Biochemist: A phenylalanine sits on a strand of our target, a DUF370 domain-containing protein from an unclassified Ruminococcus, and a nanobody is modelled against it.

The target is: MYLHIGSDHIVMTKDIVGIFNIERTSVSEDTKNYLRSAAARGHEVSCTDDIPRSFIVTFDKINLDEKVHISRISPSTIEKRINNR

The starting nanobody is: QVQLVESGGGLVQPGGSLRLSCAASGSIYGLYNMGWYRQAPGKQRELVAHILRGGLTGYADSVKGRFTISRDNAKNTVYLQMNSLKPEDTAVYYCNELSAGRLGNFILIRGGLESWGQGTQVTVSS

Here is the predicted structure of the unmutated complex.
Amino acid sequence: MYLHIGSDHIVMTKDIVGIFNIERTSVSEDTKNYLRSAAARGHEVSCTDDIPRSFIVTFDKINLDEKVHISRISPSTIEKRINNR
Amino acid sequence: QVQLVESGGGLVQPGGSLRLSCAASGSIYGLYNMGWYRQAPGKQRELVAHILRGGLTGYADSVKGRFTISRDNAKNTVYLQMNSLKPEDTAVYYCNELSAGRLGNFILIRGGLESWGQGTQVTVSS
Repeated sequence: MYLHIGSDHIVMTKDIVGIFNIERTSVSEDTKNYLRSAAARGHEVSCTDDIPRSFIVTFDKINLDEKVHISRISPSTIEKRINNR
Repeated sequence: QVQLVESGGGLVQPGGSLRLSCAASGSIYGLYNMGWYRQAPGKQRELVAHILRGGLTGYADSVKGRFTISRDNAKNTVYLQMNSLKPEDTAVYYCNELSAGRLGNFILIRGGLESWGQGTQVTVSS
């Protein structure tokens, strides 16, 4: 089952670990370092050129591959899409 | 199948420090996303800090800036460094895989082990 997260990017719902809200105030230094590390390793996927509202962490248990997807879609919208019937 | 052993608790004065350890045995898959929880007498268990396998961390507002969570994936061990301890930090501390839910800016979609370890007591006496 696939989930659209913007700009033709999709992820498998089973791989979603969590959704991080970056709409709120400043992002912590630990979170910034995590994002920098993911980008440096080639594990960051930008799903938007707009101001980002969320990032989605995915983990492929087969390949042990963790990725960060930067999205303009709000965390609440993504959560609804995961749970939408 | 996964057993979790918490250690490192004790009695400290306000302002003191403790470092908790959470060792997991069994399946390595049980350490993907881990959290430290605490339960004070008569209260419900609450999540105070989390760490993803890749190192992304988060904290409850009540401990932010004082507690630091870290992990050693090779040893299947998660740590909680607790500084500037206050009497309100008195509780039994547990580690477990994160359950679906919210902590601050984070919405965890999947996870959760139903079994809990014995915990480790932290007492901050004035």

Structural biologist: That is target Phe20, on the strand beginning at Val17, which pairs with the nanobody's CDR3 backbone. Numbering is sequential along each chain, with no antibody scheme. All structures and binding outcomes here are computational estimates, not measurements.

Biochemist: What does L56S do in the nanobody's CDR2?

Structural biologist: Leu56 nestles against target Phe20, Thr31, Tyr34 and Phe55. With serine, predicted binding is weaker and the nanobody cannot be placed reliably. A small polar group probably leaves that largely aromatic patch uncovered, so leucine stays.

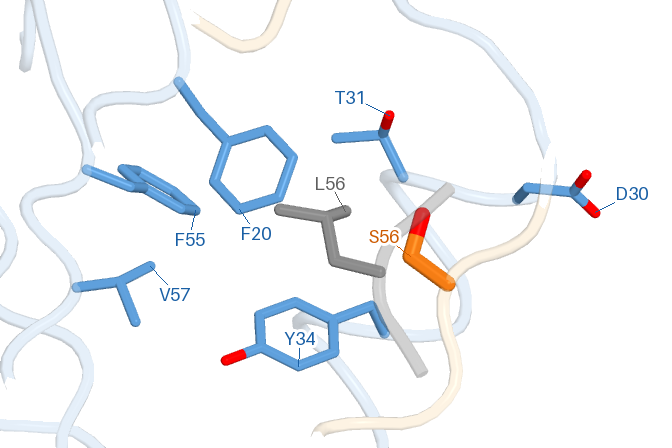
L56S near target Phe20, Thr31, Tyr34 and Phe55, with the old side chain gray, the new one orange and the target blue. These views use one predicted model apiece and draw its polar contacts as dashes; the description keeps to bonds found in a majority of the models.

Biochemist: And Y29F, in CDR1?

Structural biologist: Tyr29 has no consistent contact with the target. Predicted affinity rises, making this the best design so far. Phe29 makes no lasting contact either, and nanobody Tyr32 loses touch with target Phe59, so the contacts don't explain the gain.

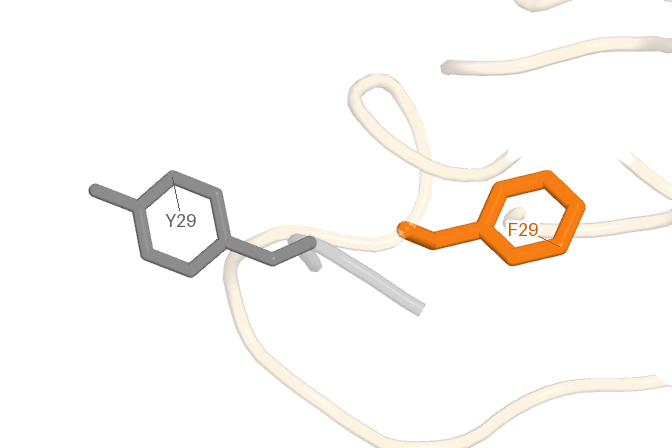
Y29F, with the old binder laid onto the new pose and no target residue close enough to draw.

Biochemist: How about G54D, in CDR2?

Structural biologist: Gly54 forms a hydrogen bond through its backbone to target Glu66. The mutation is predicted to destabilize the complex greatly, and the pose becomes uncertain. This spot may need glycine's small size or flexibility, and an acid beside Glu66 could add repulsion.

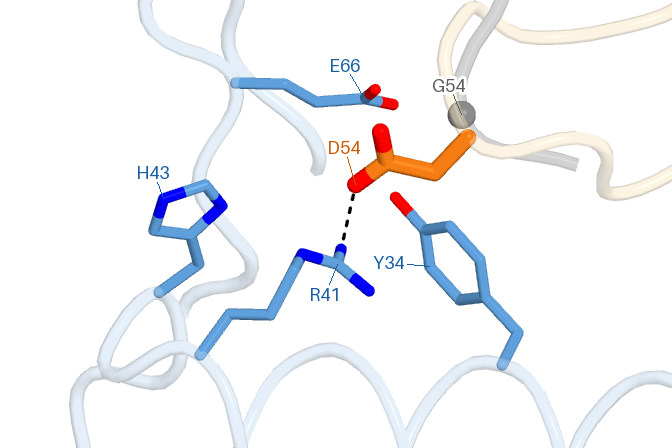
G54D with target Tyr34, Arg41, His43 and Glu66.

Biochemist: What about N33D together with R110L?

Structural biologist: Asn33 in CDR1 grazes target Val17. Arg110 in CDR3 hydrogen-bonds to the backbone of target Thr13 and lies against Lys14. Predicted affinity falls sharply, with no dependable pose. Leucine cannot make arginine's side-chain hydrogen bonds, but the new aspartate could also be responsible.

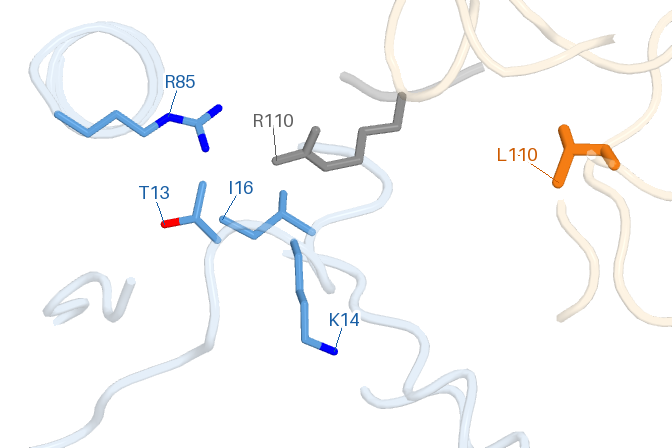
R110L near target Thr13, Lys14 and Ile16, with the variant laid onto the earlier design's pose.

Biochemist: What happens with N105F, in CDR3?

Structural biologist: Asn105 rests on target Phe20 and pairs, backbone to backbone, with target Asn21. The variant ranks far lower, and its placement is unclear. The ring may be too bulky beside the polar residues there.

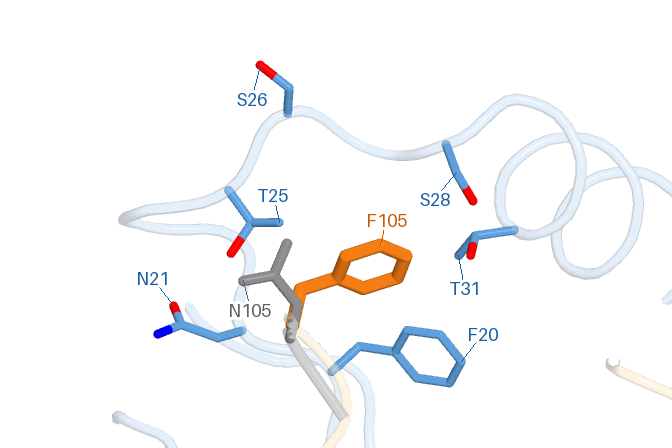
N105F with target Phe20, Asn21, Thr25 and Ser26.

Biochemist: And N105T?

Structural biologist: It replaces the same asparagine by target Phe20 and Asn21. Predicted binding is again much weaker, without a trustworthy pose. Threonine is small and polar, so bulk cannot be the whole story. Asparagine's particular shape and amide probably matter.

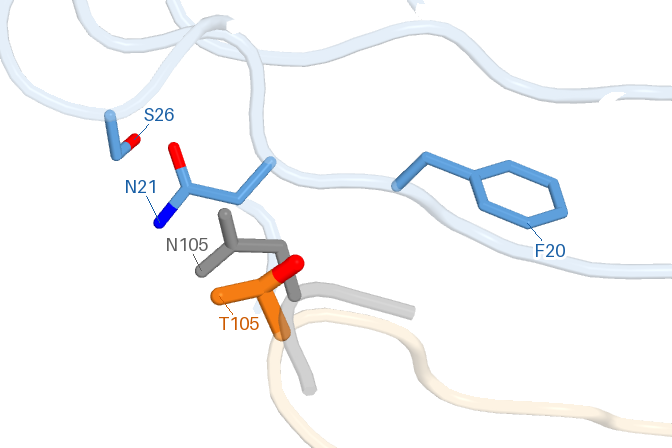
N105T with target Phe20, Asn21 and Ser26.

Biochemist: What does G30N do in CDR1?

Structural biologist: Gly30 makes no regular contact with the target. The mutation is predicted to boost binding and joins Y29F in the best design so far. Asn30 doesn't engage the target, but nanobody Asn105 gains a hydrogen bond to target Thr25. Any benefit seems indirect.

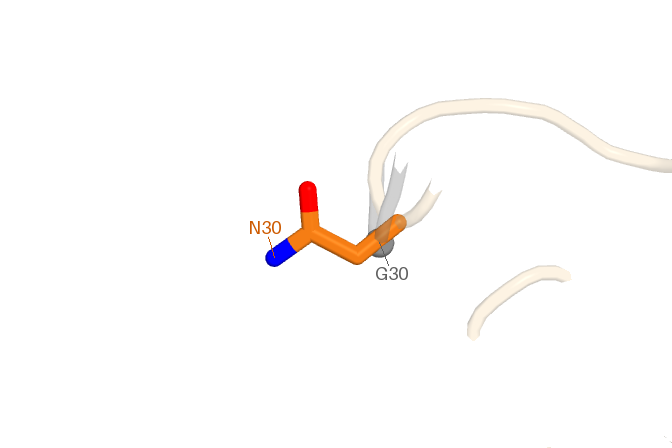
G30N, with no target residue near enough to show.

Biochemist: How does L103F fare?

Structural biologist: Leu103, in CDR3, has no settled partner on the target. This variant ranks far lower. Phenylalanine finds no partner either, and the bond from nanobody Asn105 to target Thr25 disappears. Perhaps the ring disturbs the loop's shape.

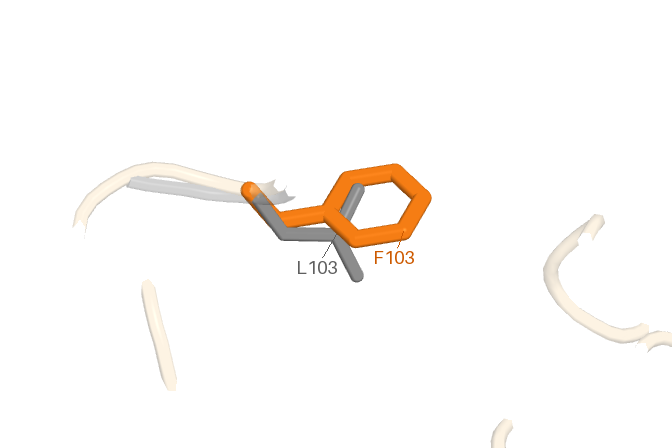
L103F, with no target residue in drawing range.

Biochemist: Suppose we combine G54K and I107Q.

Structural biologist: Gly54 has its backbone bond to target Glu66. Ile107 in CDR3 pairs with the backbone of target Ile19 and leans on Glu79. The pair is predicted to diminish binding severely, and no reliable pose emerges. Neither charge has helped at position 54, which fits a need for glycine, though losing a strand-favoring isoleucine could equally explain it.

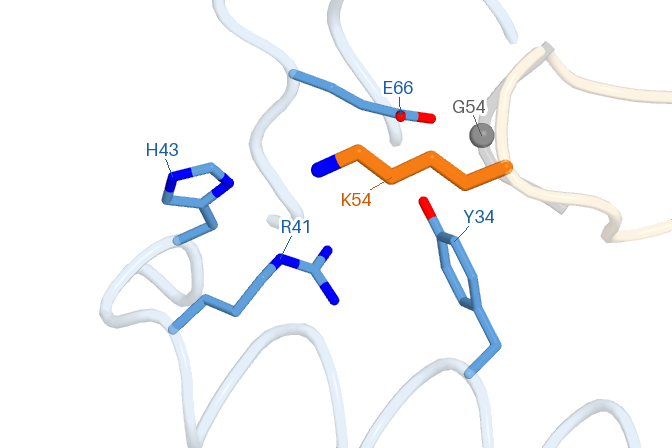
G54K with target Tyr34, Arg41, His43 and Glu66.

Biochemist: What about A100P, in CDR3?

Structural biologist: Ala100 doesn't consistently reach the target. Predicted affinity falls steeply. Proline doesn't reach it either, although nanobody Leu52 gains contact with target Val57. Proline restricts the backbone, but the contacts leave this loss unexplained.

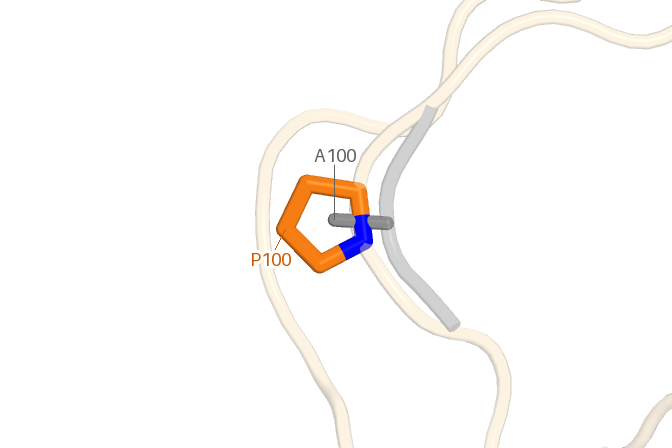
A100P, with no target residue close enough to appear.

Biochemist: And its neighbor, S99G?

Structural biologist: Ser99 also lacks a lasting target contact. With glycine, predicted binding is far weaker, though no contacts change. Extra flexibility might make CDR3 harder to hold in its binding shape.

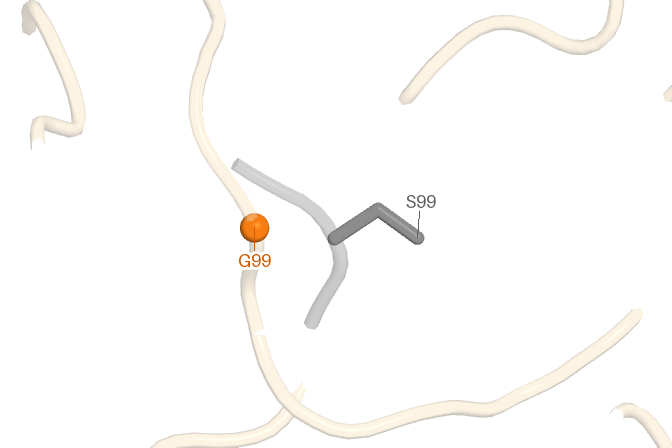
S99G, with no target residue nearby to draw.

Biochemist: What does F106I do?

Structural biologist: Phe106, in CDR3, covers target Gly18, Ile19 and Phe20. Isoleucine is predicted to destabilize the complex greatly, leaving the pose unresolved. Glycine has no side chain, so a flat ring can lie close over the strand there, and a branched aliphatic group probably cannot match that fit.

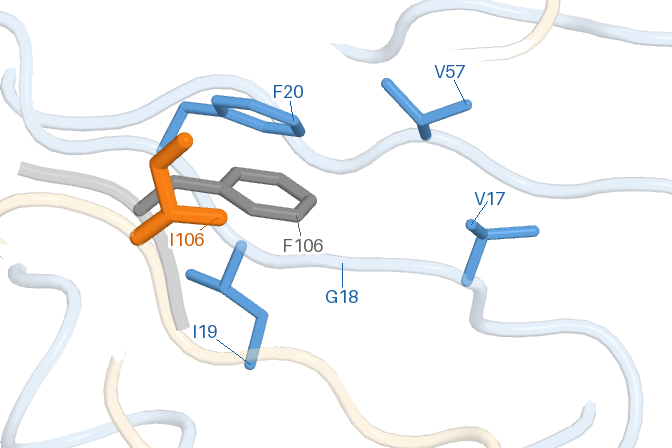
F106I with target Val17, Gly18, Ile19, Phe20 and Val57.

Biochemist: How about Y59F with F106T?

Structural biologist: Tyr59 in CDR2 just brushes target Asp30, while Phe106 lies over target Gly18 to Phe20. The variant ranks much lower and has no convincing pose. Given the isoleucine result, losing the ring is the likelier cause, but Y59F isn't tested separately.

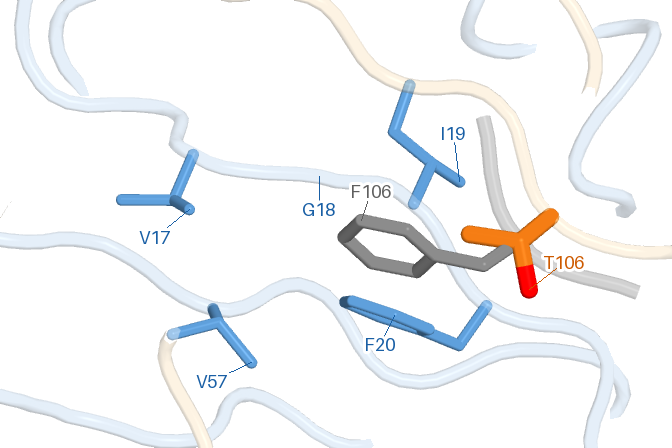
F106T with target Val17, Gly18, Ile19, Phe20 and Val57.

Biochemist: And F106G with I109V?

Structural biologist: Besides that same ring, this changes Ile109 in CDR3, which touches target Ile16, Val17, Ile19 and Ile82 and pairs with Val17's backbone. Predicted affinity falls a long way. Gly106 only skims target Ile19 and Phe20, while Val109 keeps the pairing and its other contacts except the packing against Val17. Nanobody Leu108 shifts from target Val17 to Phe20, and Asn105 loses its bond to target Thr25. Both mutations remove hydrophobic surface, so either may contribute.

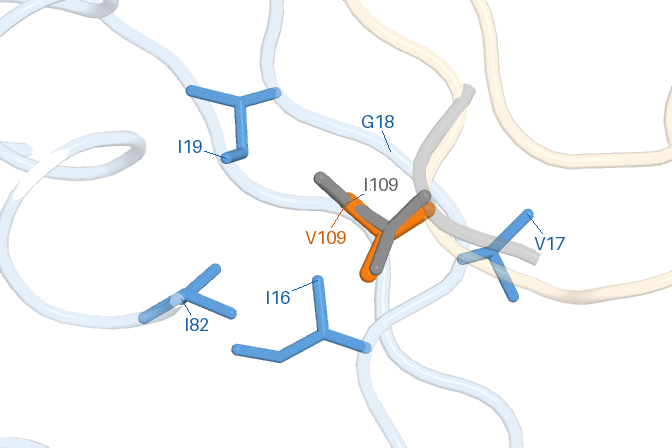
I109V with target Ile16, Val17, Gly18, Ile19 and Ile82.

Biochemist: What happens when G58E accompanies A100P?

Structural biologist: Neither Gly58 in CDR2 nor Ala100 holds a contact with the target. Together the mutations are predicted to stabilize the complex, and both enter the best design so far. Glu58 lightly touches target Phe20, and Pro100 still makes no steady contact. Nanobody Phe106 now reaches target Val57, and Arg110 gains a backbone bond to target Val17. Since proline alone ranked far lower, Glu58 evidently changes the picture, but without a variant carrying only G58E, we can't say whether proline helps.

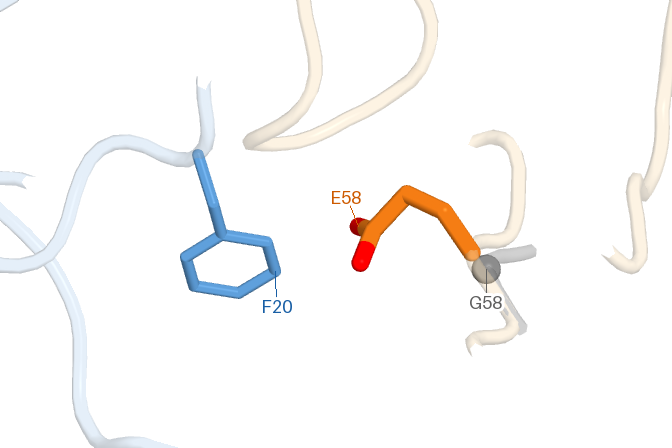
G58E beside target Phe20.

Biochemist: What about N105D?

Structural biologist: Asn105 now sits against target Phe20 and Thr25, still paired with Asn21. Aspartate is predicted to diminish binding greatly. It keeps the pairing and touches target Phe20 and Asn21, but loses Thr25, while nanobody Phe106 loses target Val57. The shape is nearly identical, so the added charge or missing hydrogen-bond donor is the likely problem.

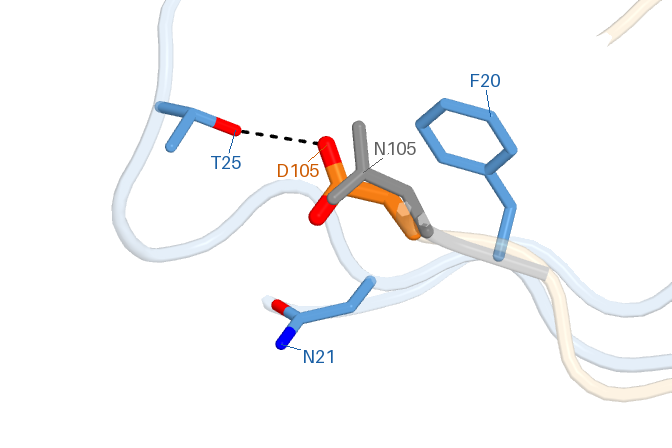
N105D with target Phe20, Asn21 and Thr25.

Biochemist: How does R110K compare?

Structural biologist: Arg110 hydrogen-bonds to the backbones of target Thr13, Lys14 and Ile16, lies along the latter two, and pairs with Val17. Predicted binding is weaker with lysine. It keeps only the bonds to Lys14 and Val17, and its charge comes close to target Lys61. Nanobody Leu56 gains contact with target Phe20, but Phe106 loses Val57. Arginine's broad guanidinium group probably bridges backbone carbonyls in a way a single amine cannot.

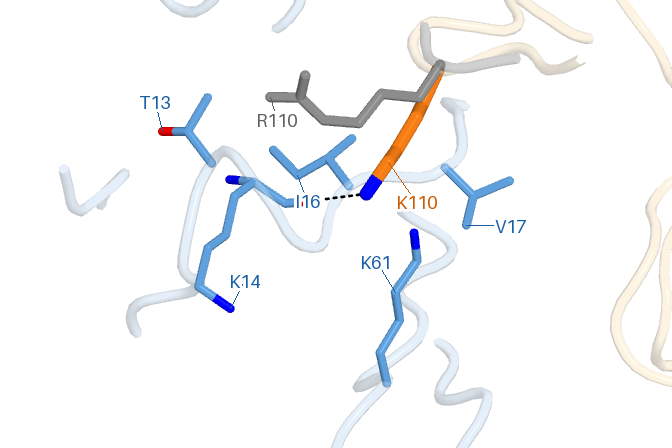
R110K with target Thr13, Lys14, Ile16, Val17 and Lys61.

Biochemist: And L52F with N105M?

Structural biologist: Leu52 in CDR2 makes glancing contact with target Val17, Val57 and Glu66. Asn105 meets target Phe20, Asn21 and Thr25. The variant ranks far lower, and its position on the target is uncertain. Losing the amide fits the other results at 105, though the larger residue at 52 may contribute.

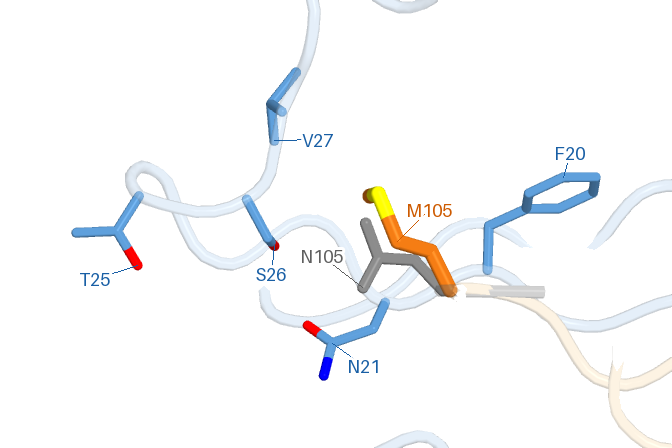
N105M with target Phe20, Asn21, Thr25, Ser26 and Val27.

Biochemist: Which design comes out best overall?

Structural biologist: The one carrying Y29F, G30N, G58E and A100P: QVQLVESGGGLVQPGGSLRLSCAASGSIFNLYNMGWYRQAPGKQRELVAHILRGGLTEYADSVKGRFTISRDNAKNTVYLQMNSLKPEDTAVYYCNELSPGRLGNFILIRGGLESWGQGTQVTVSS

Its predicted binding is far stronger than the starting nanobody's, and its interface is confidently modelled. None of those mutations makes substantial target contact, so they may work by shaping the loops.

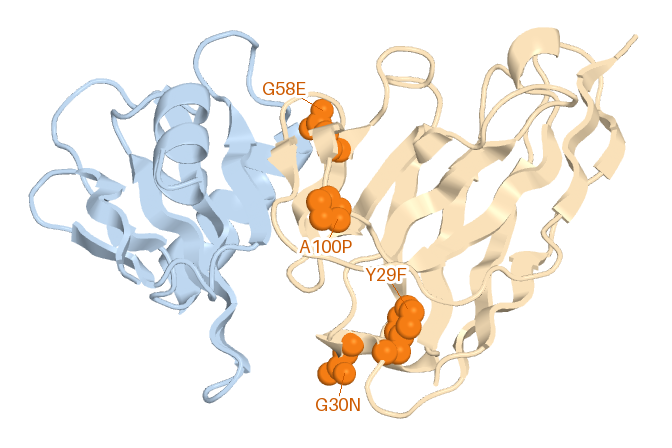
The whole final complex, with the target pale blue, the binder pale orange and side chains that differ from the start as orange spheres.

Biochemist: So what does this target want from a binder?

Structural biologist: The predictions favor a CDR3 that pairs with the backbone of target Val17, Ile19 and Asn21. Along it, they favor asparagine at 105 by target Thr25, a phenylalanine ring at 106 over target Gly18, and arginine at 110 for the backbone of target Thr13, Lys14 and Ile16. Hydrophobic Ile107, Leu108 and Ile109 complete that stretch, though none is tested alone. In CDR2, they favor glycine at 54 beside target Glu66 and leucine at 56 against target Tyr34 and Phe55, while Arg53 rests on target Phe59.

They disfavor charged side chains at 54, a small polar one at 56, replacing the amide at 105 or the ring at 106, and even lysine at 110. CDR3 positions 99, 100 and 103 also call for care despite lacking target contacts, and proline at 100 is favored only in the company of Glu58.